Interviewer: What chemical problem does this site pose?

Designer: The target, an NlpC/P60 domain-containing protein from Pseudomonadota, presents a helix and neighbouring strands where hydrophobic side chains lie among charged ones. A binder has to cover the former while accommodating the latter. All structures and outcomes here come from computation, with nothing measured at the bench.

Interviewer: The target sequence is: MAILPLQMQALYRKLRTMQRLALTLLALLLAACATPSHSPERASGGDTNEVALYAMSLADTPYRYGGNSAENGFDCSGFVQHVYLNTLGMKLPRTSHEMSQVGVNLETGQLRPGDLVFFNTRKKPFSHVGIYVGEERFVHSPSSGRAIMVTSMREDYWRSRYNGARRVTSAN

The starting minibinder, 72 residues long, is: MTEKEFKKESIKSIYLATRARTREEKERILQEYLEKTPGQKPDLNDPAMRILIRLLKGSGPDGMEFLAELFR

This is the structural model for those sequences.
């Protein structure tokens, strides 16, 4: 028995087993569900988890849209606007200050992935915005044309400038 | 593969799988991920991996499917 066929057989079996399980679960869901797929609860957090996941998928990479270095790269609010449009189809206001007026205000300890977090980076309240992803971290465009990055809210610079948070999906 | 590369590949593949339009495309993305990351396991002391796992748990059946492969 060649070593290569044995390794391929083990991988194939594992993958096929997972495919069978996935198909079985799908069939059960379809048979039991005449309702919307995945029956979202209002407080499920599934929608905002997609926001956070997409935002994280853009982190640590050069961020460019238009494919050809149209280099008015996103400012902080342009990034947030882009993420929400491409995940939930929500068109947020263009500026961070306007975004700070949308949805419901959040107090300390209420943050969930997808919530907007605001900072005073230009001696003006709500002058910077990012997307909270958990573990006291947020994803943002730190300045236009710079790479999207994940930043800790515990860093002195950001902690001292924190302006609060908003859950823009709760206004429904 | 480094831990940084593993995290980046994991986030990328999960996002692509959640956006795939067909089950066949999702399975292809998942298989490619497994081939690129043999023997890699999530480091639960890493905040980025904990964030990813929590996001997967909240992302419905597609998230649960990928989570199952991460911890087989």

What does Y15L do, in the binder's first helix?

Designer: Tyr15 rests against the target's Tyr54. The predicted effect is negative, so tyrosine stays. The variant cannot be placed reliably on the target, which suggests that this particular design leans on the aromatic contact.

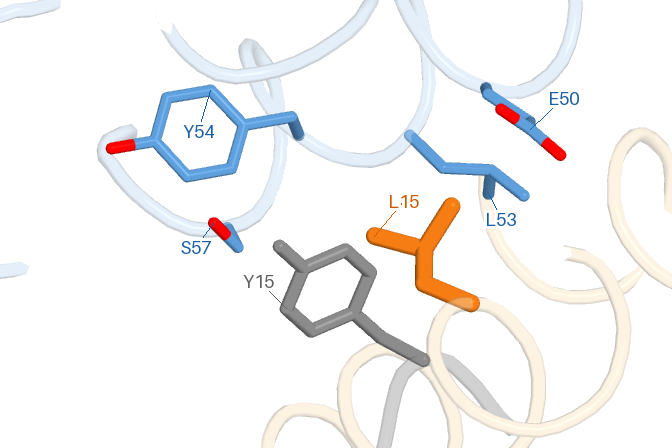
Y15L, with the old side chain gray, the new one orange, and target Glu50, Leu53, Tyr54 and Ser57 blue. Here and below, any dashes link polar atoms that lie close in one sampled model; the discussion ignores those that don't recur across predictions.

Interviewer: And Q31E, in the second helix?

Designer: Gln31 has no lasting contact with the target. Predicted binding is about unchanged, and the mutation is left out. Glu31 finds no partner either, though the pose shifts and contacts appear elsewhere, including a salt bridge from binder Arg54 to target Glu135.

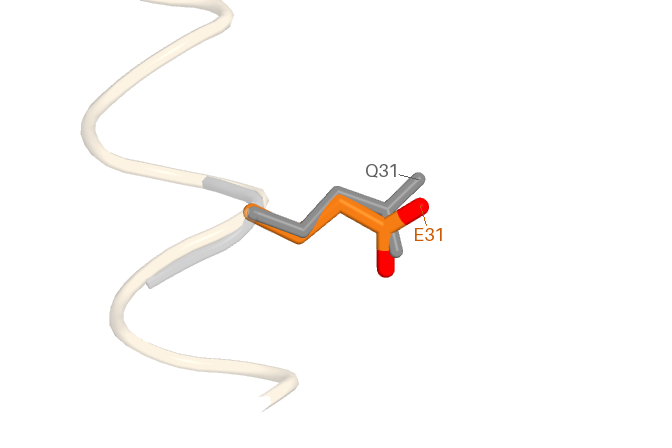
Q31E, with the old binder laid onto the new pose and no target residue near enough to draw.

Interviewer: What about A48E, in the third helix?

Designer: Ala48 only grazes the target's Met56. By the model, the variant is far more likely to bind, and it becomes the working design. Glu48 packs against target Val150, so the benefit may come from its longer reach more than its charge.

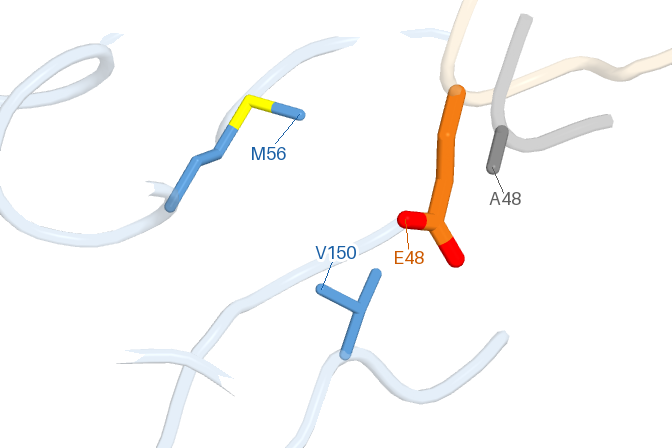
A48E beside target Met56 and Val150.

Interviewer: A turn further along, how does I51H fare?

Designer: Ile51 nestles among the target's Met56, Val133, Gly134, Glu135 and Arg137. The predicted effect is strongly negative, and isoleucine remains. No dependable pose emerges. A flat, polar ring is probably a poor substitute for isoleucine's branched hydrocarbon.

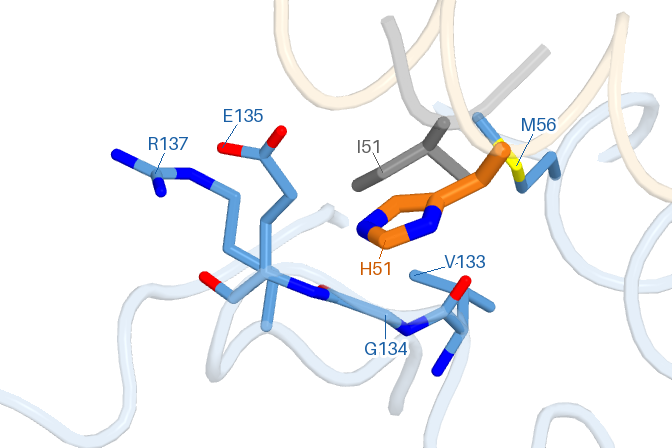
I51H laid onto the earlier pose, with target Met56, Val133, Gly134, Glu135 and Arg137.

Interviewer: What happens with K4H, early in the first helix?

Designer: Lys4 forms a salt bridge with the target's Asp60. The prediction hardly moves, so lysine stays. His4 hydrogen-bonds to the same aspartate, and binder Lys8 now lies against it too, perhaps making up for the lost bridge.

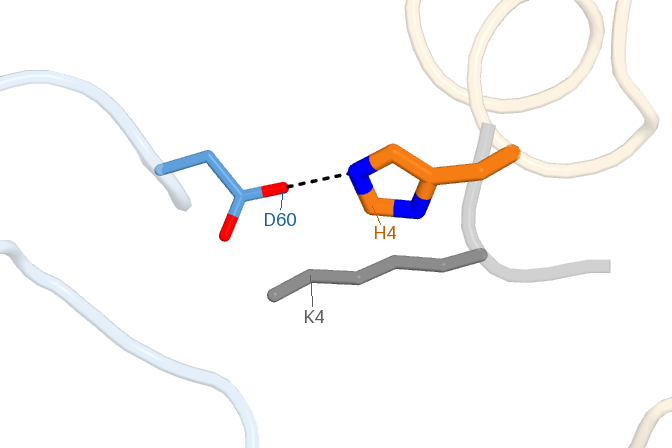
K4H beside target Asp60.

Interviewer: And Y15L with Glu48 in place?

Designer: Here Tyr15 touches the target's Leu53 and Tyr54. This time the predicted effect is positive, and Leu15 joins the working design. Leucine still packs against Tyr54, so a ring is not essential. Only A48E separates the backgrounds of the two rounds. It may steady the interface enough to accommodate leucine, though the contacts do not explain why leucine then does better.

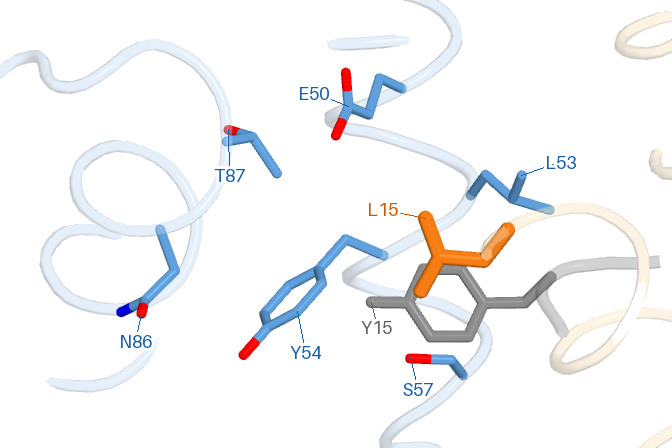
Y15L among target Glu50, Leu53, Tyr54, Ser57, Asn86 and Thr87.

Interviewer: What does I51L do?

Designer: Ile51 still sits against the target's Met56, Val133, Gly134, Glu135 and Arg137. The model makes this variant far less likely to bind, and it is set aside. Leu51 keeps Met56, Val133 and Gly134 but loses Glu135 and Arg137. Binder Ile14 and Arg50 also lose their packing, although Arg54 gains a salt bridge to target Glu135. Since leucine and isoleucine are isomers, shape appears to matter here as well as hydrophobicity.

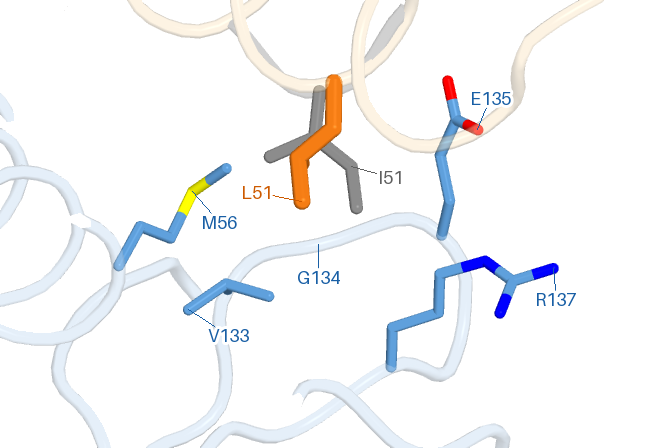
I51L with target Met56, Val133, Gly134, Glu135 and Arg137.

Interviewer: How about R19K, in the first helix?

Designer: Arg19 makes a salt bridge with target Glu50 and a hydrogen bond to the backbone of target Asn86. The predicted effect is neutral, and arginine is retained. Lys19 merely brushes Glu50, and binder Ile14 comes off target Leu53. Those interactions apparently add little on balance.

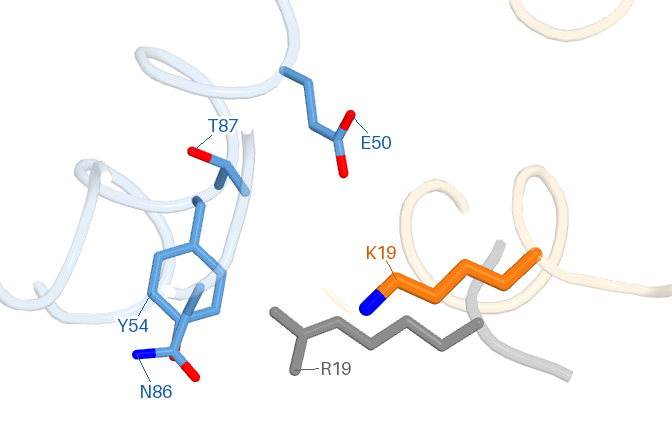
R19K near target Glu50, Tyr54, Asn86 and Thr87.

Interviewer: And I14A, in the same helix?

Designer: Ile14 leans on the target's Leu53. The predicted effect is strongly positive, so Ala14 is carried forward. Alanine still touches Leu53, and the pose shifts. Removing bulk plausibly lets the helix settle more comfortably against the target.

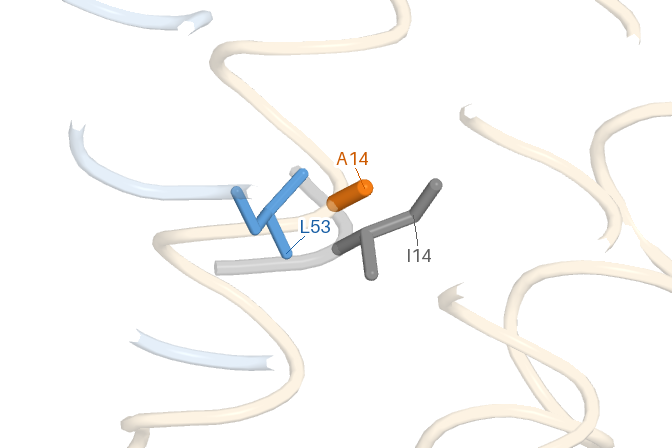
I14A beside target Leu53.

Interviewer: What comes of L55I, in the third helix?

Designer: Leu55 packs against the target's Asn49, Ala52, Leu53 and Pro113, with a backbone hydrogen bond to Asn49. The variant is about as likely to bind, by the model, and leucine stays. In a shifted pose, Ile55 keeps only the packing with Asn49 and Ala52. This spot seems more forgiving of shape than position 51.

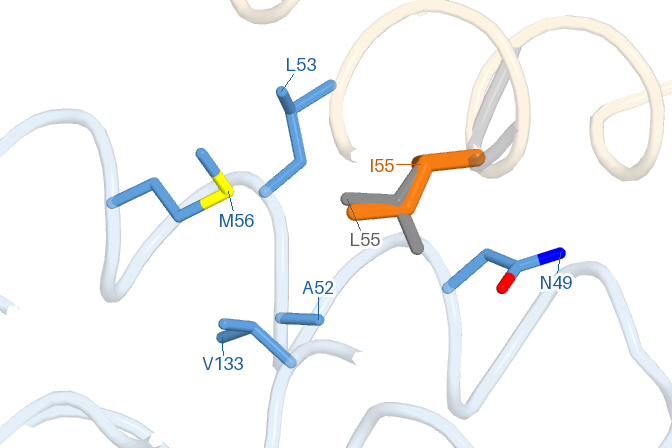
L55I, with the old binder laid onto the new pose, near target Asn49, Ala52, Leu53, Met56 and Val133.

Interviewer: And L55D?

Designer: It replaces the same leucine, in the patch formed by target Asn49, Ala52, Leu53 and Pro113. The predicted effect is large and negative, so the working design stands. The pose moves, Asp55 only skims that patch and Met56, and binder Arg50 stops packing against target Glu135. A short, charged side chain probably pays too much to shed its water on this largely nonpolar surface.

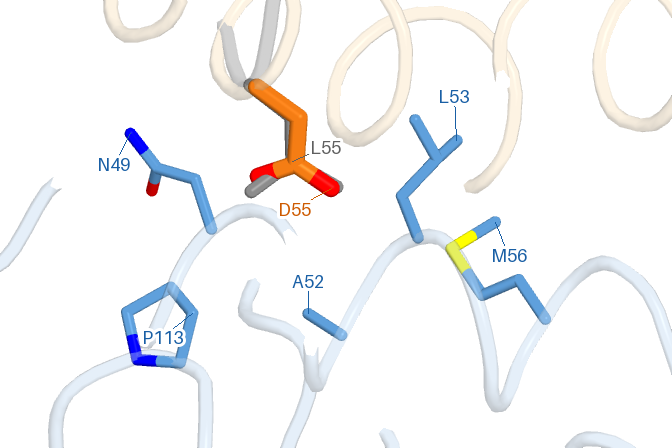
L55D, with the old binder laid onto the new pose, near target Asn49, Ala52, Leu53, Met56 and Pro113.

Interviewer: Back in the first helix, what does L15V do?

Designer: Leu15 now lies against the target's Leu53 and Tyr54. Predicted binding holds level, and leucine is kept. As the pose adjusts, Val15 touches both residues and also Ser57, so a smaller hydrophobic group seems sufficient in this background.

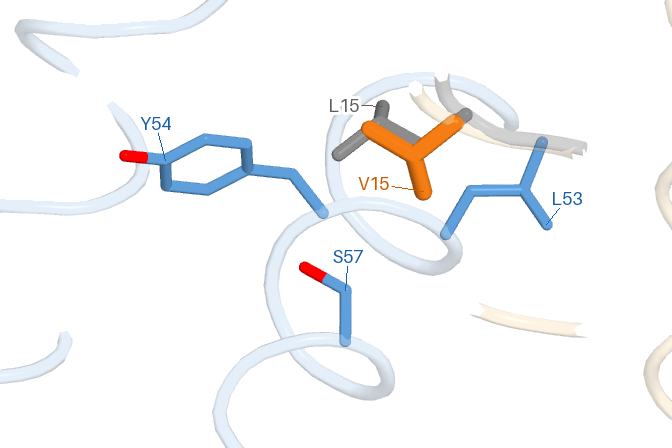
L15V with target Leu53, Tyr54 and Ser57.

Interviewer: And next door, A14G?

Designer: Ala14 rests its methyl group on target Leu53. The model sees no real difference, and alanine remains. The pose shifts, and Gly14 makes no consistent contact. That suggests alanine's advantage over isoleucine lies in its small size more than in its own packing.

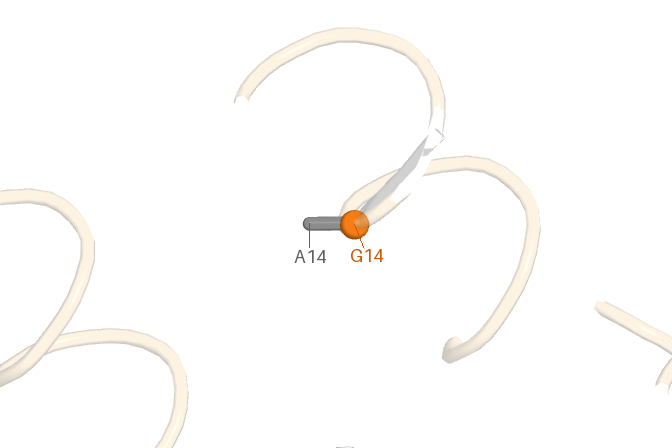
A14G, with the old binder laid onto the new pose and no target residue close enough to show.

Interviewer: How does K8Y fare?

Designer: Lys8, in the first helix, lightly touches Ala59 and Asp60 in a target loop. The predicted effect is neutral, and the mutation is not adopted. Tyr8 packs against both in a shifted pose, while binder Lys12 meets target Ser57. Extra contact in this region seems to buy little.

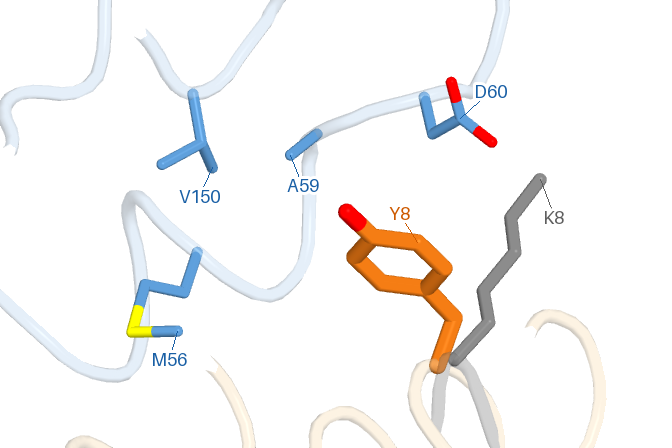
K8Y, with the old binder laid onto the new pose, near target Met56, Ala59, Asp60 and Val150.

Interviewer: What about G58Y, in the third helix?

Designer: Gly58 hydrogen-bonds through its backbone to target Asn49. The modelled chance of binding is much the same, so glycine stays. Tyr58 keeps that bond, which needs no particular side chain. The pose shifts, binder Leu30 and Glu69 reach target Arg20, and binder Leu55 loses its backbone bond to Asn49. The gains and the loss may cancel.

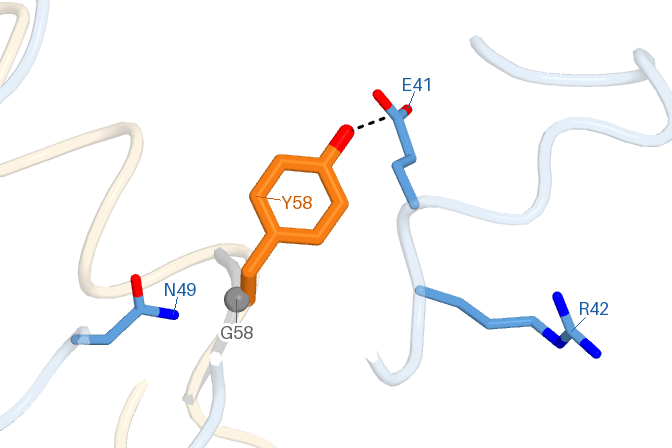
G58Y, with the old binder laid onto the new pose, near target Glu41, Arg42 and Asn49.

Interviewer: Which design ranks highest overall?

Designer: The one carrying A48E, Y15L and I14A. By the model, it is far more likely to bind than the start, and its interface is predicted with confidence. Its sequence is: MTEKEFKKESIKSALLATRARTREEKERILQEYLEKTPGQKPDLNDPEMRILIRLLKGSGPDGMEFLAELFR

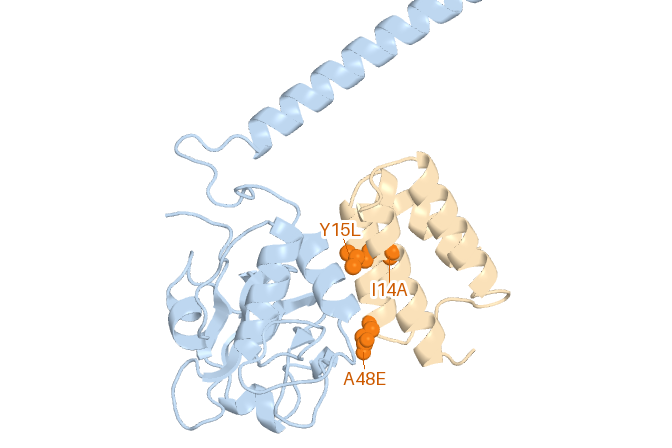
The final complex, with the target pale blue, the binder pale orange and the side chains that differ from the start as orange spheres.

Interviewer: So what does this target want from a binder?

Designer: The predictions favor an interface carried by the binder's first and third helices. On the third, they favor isoleucine at 51, against target Met56 and the stretch around Val133, and leucine or isoleucine at 55, beside target Asn49 and Ala52. Glutamate at 48 reaches target Val150 and does much better than alanine.

On the first helix, they favor a small residue at 14 and a hydrophobic one at 15, facing target Leu53 and Tyr54, with leucine preferred to tyrosine only once Glu48 is present. Binder Ile11 covers target Met56 and Ser57, and binder Arg50 and Arg54 pair with target Glu135, but no mutation tests them directly. The substitutions at binder positions 4, 8, 19, 31 and 58 make little difference.

What the predictions say to avoid is isoleucine's bulk at 14, aspartate's charge at 55, and a change of shape at 51, even one as modest as leucine.